Biochemist: The target is an RNA 2'-phosphotransferase from an unclassified Caudoviricetes virus, possibly just one domain: MKLYHATDFDNLGKILAEGLKPSAGVIYLAESYEKALAFLSLRNVDTIVVLELEVDIEKCTESFDHNEKMFCSLFHFDTCRAWTYDKTIEVDDIDFSKARKYDRK

The starting nanobody, numbered sequentially along its chain, is: QVQLVESGGGLVQSGDSLRLSCTASGRISDIDLIGWYRQAPGKRRELVADIKDDGSTNYADSVKGRFTISRDNTKDTVYLQMNSLKPEDTAVYYCNAYSSYRRAAYWGKGTQVTVSS

Predicted starting complex, target first:
């Protein structure tokens, strides 16, 4: 299943070497580029990169840590579900040609 | 398609300096992030330093204060100035470039740096 992770663009260099590592035990995953972007857009991050990841959804845990109603209302989404993944996603499992950069300045 | 060519590696003594160059076949002004990575035998590849299109830089803790990354867009080249070299800096050094416009990341073939005690 294709899921999406938004992070500060400043982290991309390290991701290119080491893969995407859990932060505080988990990697947060969203349904689309736009939904991943929305989760991070409420923070003071000037440049965001969103990675497209092929994950086994059975190895993920659905997260209810966010206010889904608020995100759906604010960004006009039908749904805004999230999952957590608790292991490193290795460099070879990331297709960087699918990454999207978003400048917010 | 962008090709990256590293140069400037060699065998040096502890305390010496080297300057690595990474020359791109396309314009580096179209490239969002260029970085230097290194891999020693039996170790994982690690980020050494990177530089964004806005000129901001990031360094591994192990090289802060000794190494400097810079770019020259007129020559489509990124440099790594390596000062106060130590035997633990011995590795193959790779250049990588990421472009959101071209939707790709590109790796060079690497250049060997060997620092003897």
């Amino acid at each position: 299943m294709k899921l999406y992770h938004a992070t500060d663009f400043d982290n991309l260099g390290k991701i290119l070497a080491e893969g995407l590592k859990p932060s505080a035990g988990v990697i947060y995953l969203a349904e689309s580029y736009e939904k991943a972007l929305a989760f991070l857009s409420l923070r003071n991050v000037d440049t965001i990169v969103v990675l497209e990841l092929e994950v086994d959804i059975e190895k993920c845990t659905e997260s209810f840590d966010h206010n889904e109603k608020m995100f759906c209302s604010l960004f006009h989404f039908d749904t805004c579900r999230a999952w957590t993944y608790d292991k490193t996603i290795e460099v070879d499992d990331i297709d960087f040609s699918k990454a999207r950069k978003y400048d917010r300045k | 398609q962008v090709q990256l060519v590293e140069s400037g590696g060699g065998l040096v003594q502890s305390g010496d300096s080297l300057r690595l160059s990474c020359t791109a076949s396309g314009r580096i002004s179209d490239i969002d992030l260029i970085g230097w990575y290194r891999q020693a035998p039996g170790k994982r590849r690690e980020l050494v330093a990177d530089i964004k299109d806005d000129g901001s830089t990031n360094y591994a803790d192990s090289v802060k204060g000794r190494f400097t990354i810079s770019r020259d867009n007129t020559k489509d080249t990124v440099y790594l100035q390596m000062n106060s070299l130590k035997p633990e800096d011995t590795a193959v050094y790779y250049c990588n470039a990421y472009s959101s416009y071209r939707r790709a990341a590109y790796w060079g073939k690497g250049t060997q740096v060997t620092v003897s005690s």

How does it sit?

Structural biologist: Its Leu33 and Tyr98 cover the target's helical Phe9 and Leu12, while framework Tyr37 and Leu47 lie against target Gly13. Binder Asp32 and Asp53 form salt bridges with target Lys101, and binder Lys52 forms one with Asp10. Every structure and outcome here is a computed prediction, untested by experiment.

Biochemist: What do the CDR2 swaps Asp50Asn, Asp53Glu and Asn58Leu do?

Structural biologist: That candidate ranks better and becomes the reference, the design to beat. Positions 50 and 58 still only graze target Gly13 and Asp10, and Glu53 loses the salt bridge to Lys101, so the contacts don't explain the gain.

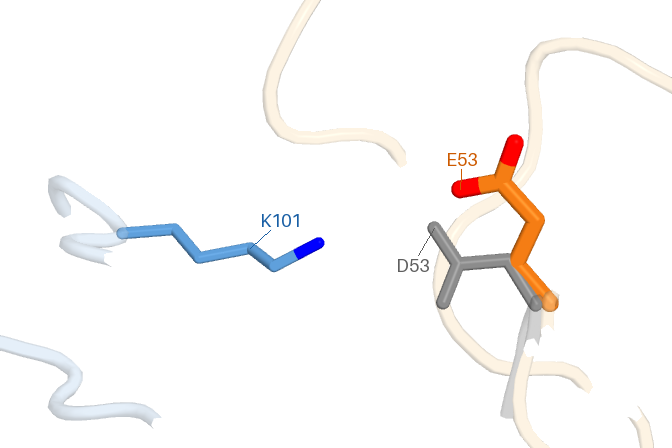
Asp53Glu near target Lys101, with the old side chain gray, the new one orange and target residues blue. In every panel, a dashed line is a polar contact in that particular model; some don't hold up in repeat predictions, and the text doesn't count them.

Biochemist: And Leu33Ile in CDR1 with Tyr98Ala in CDR3?

Structural biologist: It scores far below the reference, with no reliable placement. Both original residues cover target Phe9 and Leu12. Removing a ring and shifting a branch probably hollows out that hydrophobic contact.

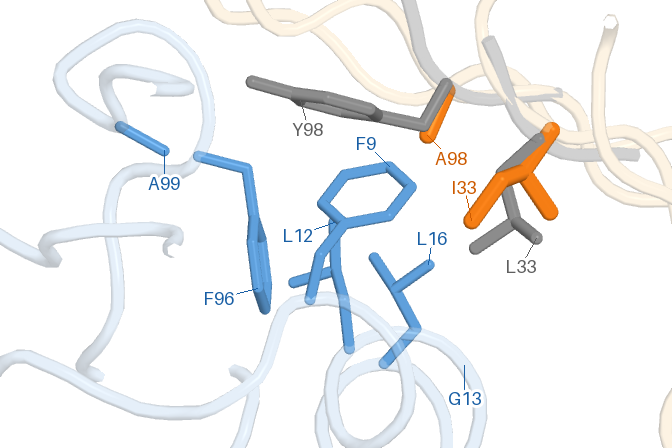
Leu33Ile and Tyr98Ala, overlaid on the reference pose, near target Phe9, Leu12 and Ala99.

Biochemist: How about Leu33Phe, Asn50Ser and, in CDR3, Asn96Thr?

Structural biologist: Together they rank far worse. Phe33 reaches further, adding target Gly13 and Leu16, but Ser50 and Thr96 lose their light contacts, and binder Lys52 leaves Phe9. The larger ring may disturb its neighbors.

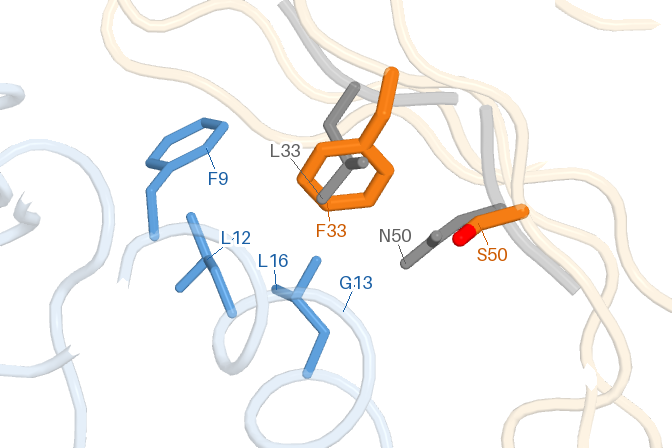
Leu33Phe and Asn50Ser near target Phe9, Leu12, Gly13 and Leu16.

Biochemist: What about Asn96Ser with Tyr98Ile?

Structural biologist: This scores far below the reference, and its position is uncertain. Asn96 only brushes target Leu16, whereas Tyr98 covers Phe9, Leu12 and Ala99. I suspect isoleucine can't replace a broad, flat ring.

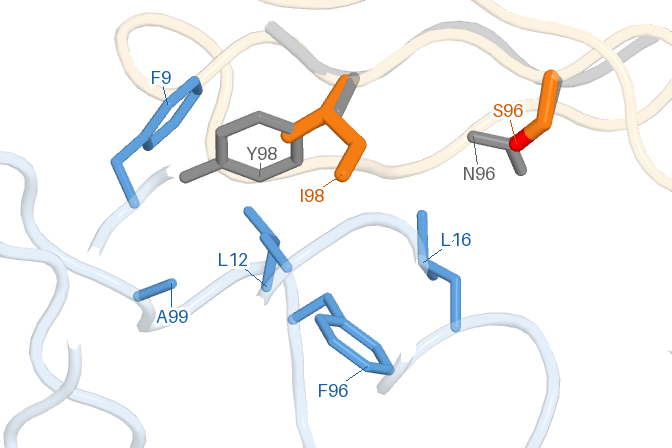
Tyr98Ile and Asn96Ser near target Phe9, Leu12, Leu16 and Ala99.

Biochemist: Leu33Pro, Glu53Asp and, in CDR3, Ser100Arg?

Structural biologist: The candidate ranks far worse, without a dependable pose. Proline could distort CDR1 where leucine meets target Phe9 and Leu12, and arginine puts positive charge where serine touches target Lys101. Either might be responsible.

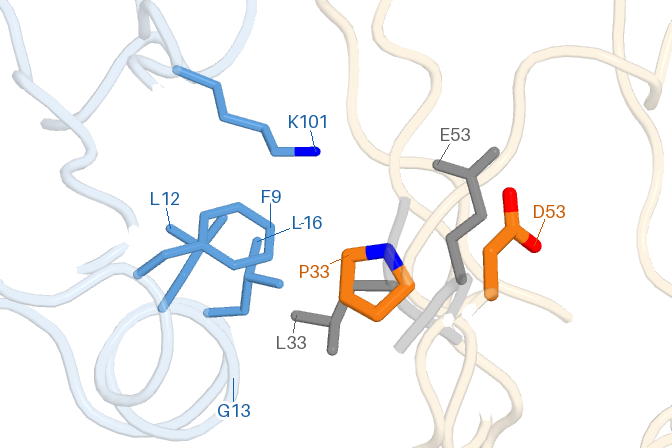
Leu33Pro and Glu53Asp, overlaid on the reference pose, near target Phe9, Leu12 and Lys101.

Biochemist: And Glu53Asp paired with Tyr98Trp?

Structural biologist: That pair scores above the reference and replaces it. Asp53 restores the salt bridge to target Lys101. Trp98 keeps tyrosine's packing, adds target Phe96 and Lys101, and hydrogen-bonds to Phe96's backbone, so the larger ring seems to span the site better. Binder Ser100 trades packing on Lys101 for a hydrogen bond to its backbone. Either swap, or both, could be helping.

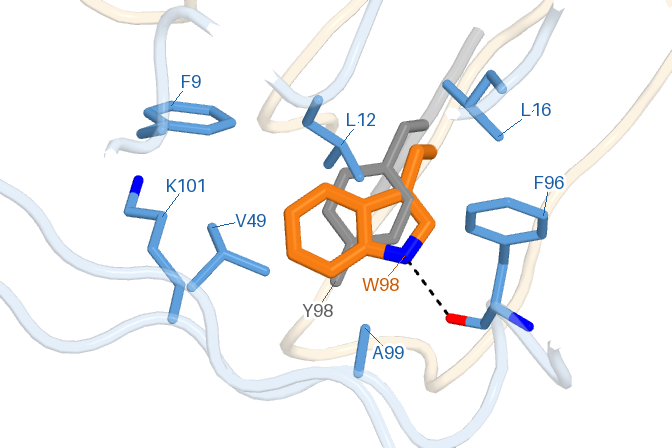
Tyr98Trp among target Phe9, Leu12, Phe96, Ala99 and Lys101.

Biochemist: What happens with Trp98Phe and Lys52Ala in CDR2?

Structural biologist: They rank far worse. Ala52 loses the salt bridge to target Asp10 and most contact with Phe9. Phe98, smaller and lacking a ring NH, gives up target Phe96, Lys101 and the hydrogen bond.

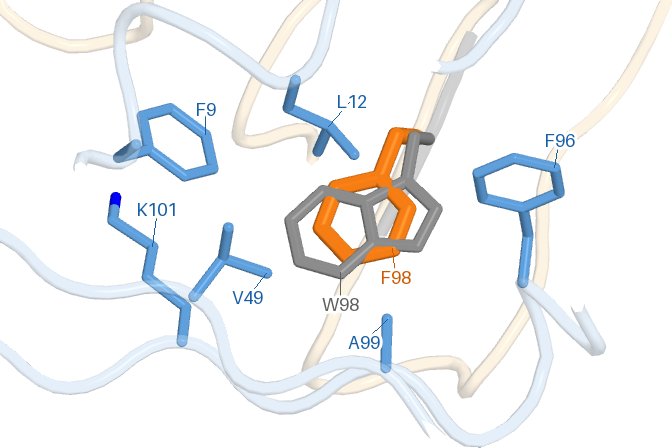
Trp98Phe among target Phe9, Leu12, Phe96 and Lys101.

Biochemist: How do Asn96Arg and Ala105Asn, both in CDR3, fare?

Structural biologist: They score below the reference. Arg96 gains packing and a backbone hydrogen bond at target Leu16, and Asn105 settles against Phe96. However, framework Tyr37 loses packing on target Gly13 and framework Arg44 its hydrogen bond to Glu18, perhaps offsetting those gains.

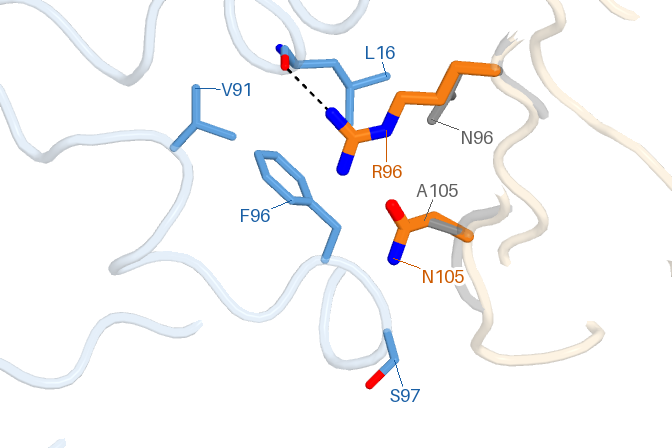
Asn96Arg and Ala105Asn near target Leu16 and Phe96.

Biochemist: Asp32Gln in CDR1 with Arg103Leu in CDR3?

Structural biologist: This one ranks far worse. Leu103 removes a positive charge near target Arg100 and rests on Ser97. But neutral Gln32 can't form a salt bridge with target Lys101, and binder Asp53 and Ser100 lose their bonds to it too, suggesting these contacts support one another.

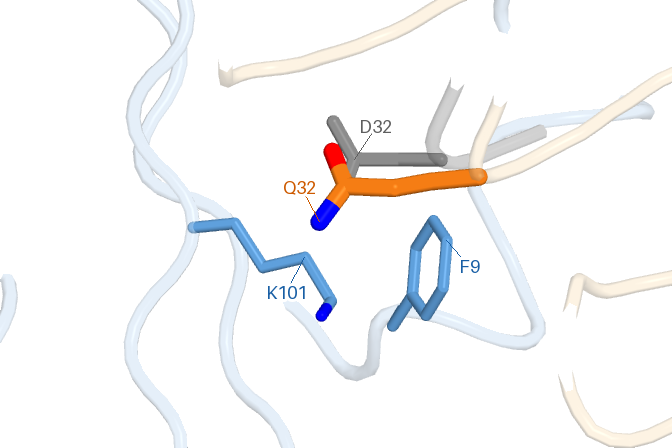
Asp32Gln near target Phe9 and Lys101.

Biochemist: And Asn50His with Arg103Pro?

Structural biologist: It scores below the reference. His50 gains contact with target Asp10, while Pro103 merely skims Ser97. Binder Trp98 slips off Phe96, Tyr37 leaves Leu16, and Ser100 loses its hydrogen bond, possibly because proline reshapes CDR3.

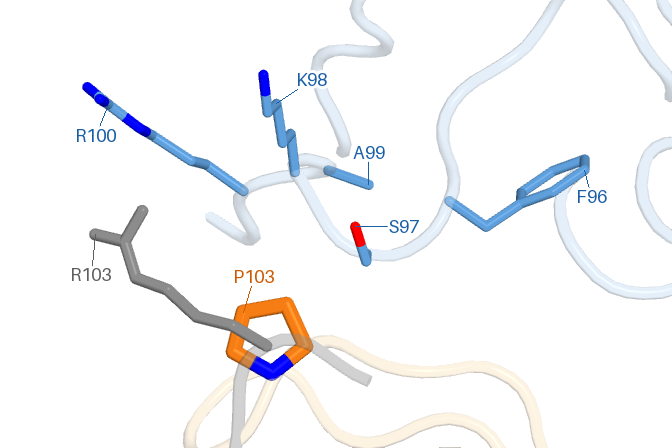
Arg103Pro near target Ser97 and Arg100.

Biochemist: What about Asp32Arg and Ser100Phe?

Structural biologist: They rank far worse, and no convincing arrangement emerges. Both original residues bond to target Lys101, which a positive charge would likely repel and a bulky ring might crowd.

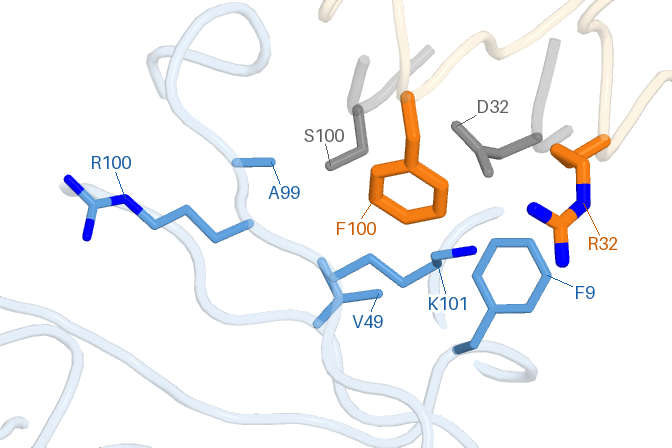
Ser100Phe and Asp32Arg near target Arg100 and Lys101.

Biochemist: Suppose Asp32Arg comes with Asn96Ser?

Structural biologist: That scores far below the reference. Arg32 sits near target Lys101, positive against positive, and binder Asp53 and Ser100 lose their bonds to that lysine. Ser96 leaves target Leu16, and Trp98 leaves Phe96. Repulsion is a plausible cause.

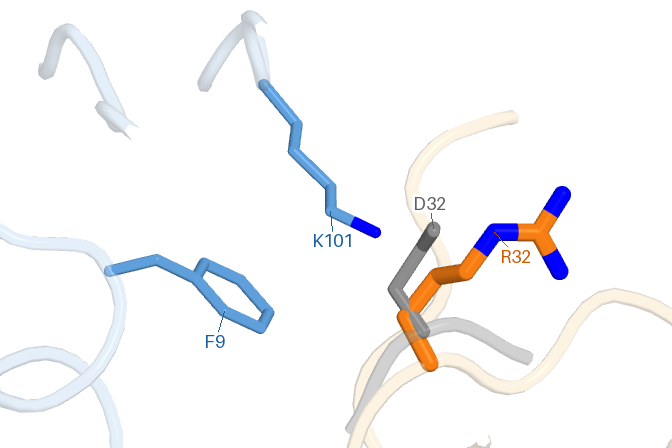
Asp32Arg near target Phe9 and Lys101.

Biochemist: Asn50His with Arg103Asn?

Structural biologist: The pair ranks worse. His50 meets target Asp10 and Asn103 meets Ser97, but binder Ser100's hydrogen bond goes again. Proline isn't needed for that loss, then, and removing the charge near target Arg100 hasn't been enough to help.

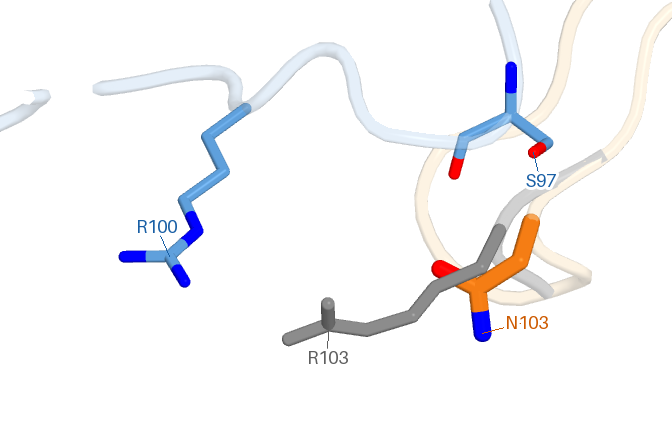
Arg103Asn near target Ser97 and Arg100.

Biochemist: And Asp32Gly with Asn96Ser?

Structural biologist: It scores far below the reference. Glycine offers target Lys101 no side chain, and Ser96 makes no lasting contact. Binder Leu33, Tyr37 and Trp98 lose target Phe9, Leu16 and Phe96 respectively. Even without repulsion, losing the acid appears costly, though Ser96 may contribute.

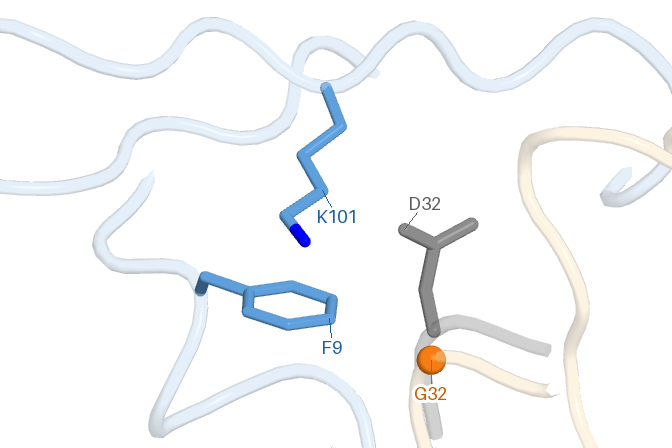
Asp32Gly near target Phe9 and Lys101.

Biochemist: How about Asn50Tyr, Lys52Tyr and Arg103Asp?

Structural biologist: The trio ranks far worse and has no trustworthy pose. Aspartate might suit target Arg100, but tyrosine can't reproduce Lys52's salt bridge to Asp10, and two new rings may crowd that helix.

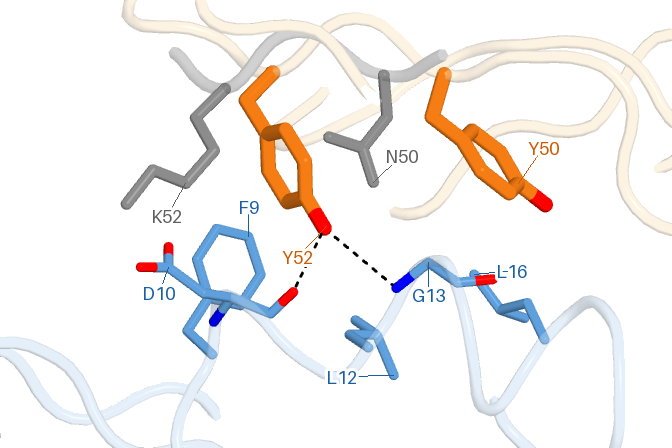
Lys52Tyr and Asn50Tyr near target Phe9, Asp10 and Gly13.

Biochemist: And Lys52Tyr with Arg103Thr?

Structural biologist: This scores far below the reference. Tyr52 contacts target Phe9 and Asp10, hydrogen-bonding to the latter's backbone, but that seemingly can't replace the charge pair. Thr103 just brushes Ser97, binder Leu33 loses Phe9, and Ser100 loses its hydrogen bond.

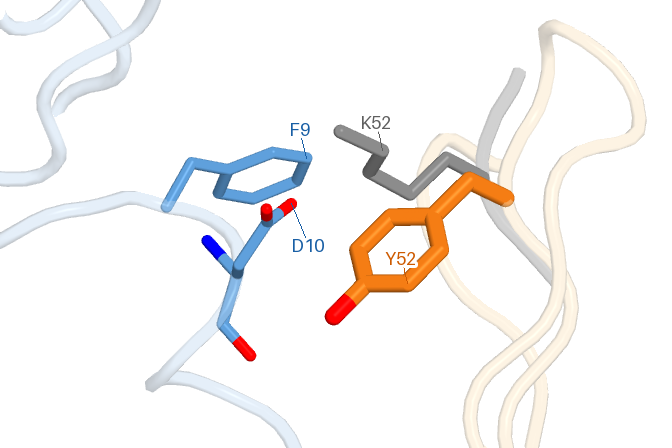
Lys52Tyr near target Phe9 and Asp10.

Biochemist: What do Ser100Glu and Ala104Gly do in CDR3?

Structural biologist: They rank better, giving a new reference. Glu100 keeps the hydrogen bond to target Lys101's backbone and lies against both Arg100 and Lys101, where negative charge should be welcome. Gly104 lightly touches target Phe96 and Ser97 and may let the loop adjust: binder Ala105 now packs against Phe96, and Arg103 no longer crowds target Arg100. The gain comes despite Tyr37 losing target Leu16 and Arg44 its bond to Glu18, and neither swap can take sole credit.

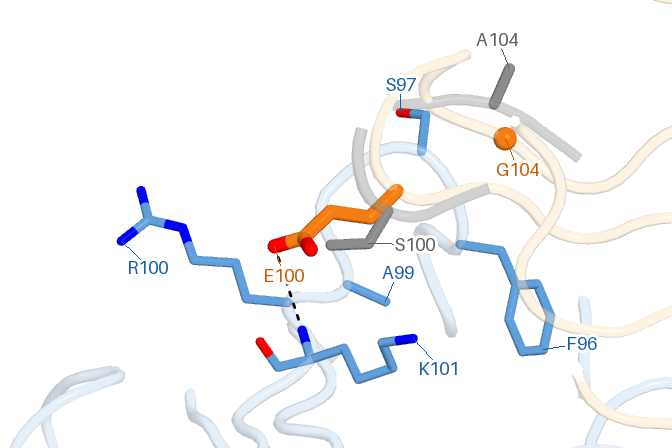
Ser100Glu and Ala104Gly near target Phe96, Ser97, Arg100 and Lys101.

Biochemist: And Leu58Arg with Arg103Lys?

Structural biologist: It scores about level with the reference, which stays. Arg58 gains a hydrogen bond to target Asp10's backbone but lies against positive Lys14, so the effects may cancel. Lys103, like arginine, only grazes Ser97.

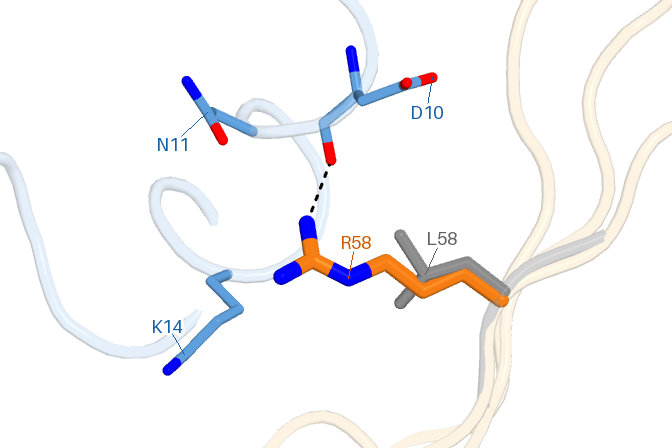
Leu58Arg near target Asp10 and Lys14.

Biochemist: Which design is best overall?

Structural biologist: The one carrying Asp50Asn, Asn58Leu, Tyr98Trp, Ser100Glu and Ala104Gly, with Asp53 restored. It ranks far better than the start, and its predicted interface is confident. Its sequence is: QVQLVESGGGLVQSGDSLRLSCTASGRISDIDLIGWYRQAPGKRRELVANIKDDGSTLYADSVKGRFTISRDNTKDTVYLQMNSLKPEDTAVYYCNAWSEYRRGAYWGKGTQVTVSS

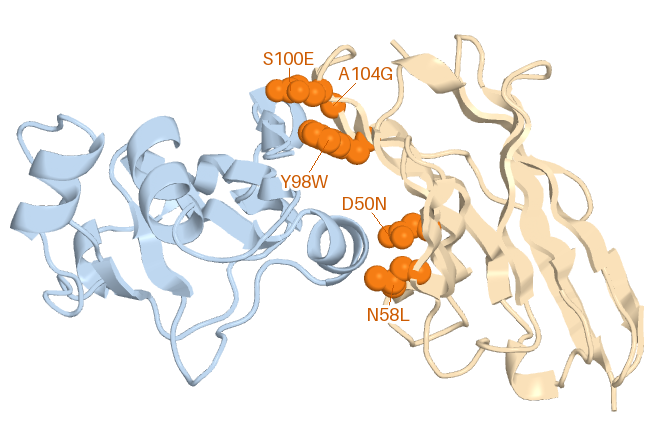
The final complex, target pale blue and binder pale orange, with side chains that differ from the start as orange spheres.

Biochemist: So what does this target want?

Structural biologist: The predictions favor hydrophobic cover for its Phe9 and Leu12, from leucine at binder position 33 and tryptophan at 98, which also reaches target Phe96. Framework Tyr37 and Leu47 lie against the helix at Gly13. Around that core they favor complementary charge: binder Lys52 for target Asp10, and Asp32, Asp53 and Glu100 around target Lys101, with Glu100 also meeting Arg100.

They disfavor shrinking position 98, replacing Leu33 or Lys52, and neutralizing or reversing the charge at 32, and extra contacts at the edge often come with losses elsewhere. Since every candidate combines swaps, these preferences for individual positions remain inferences.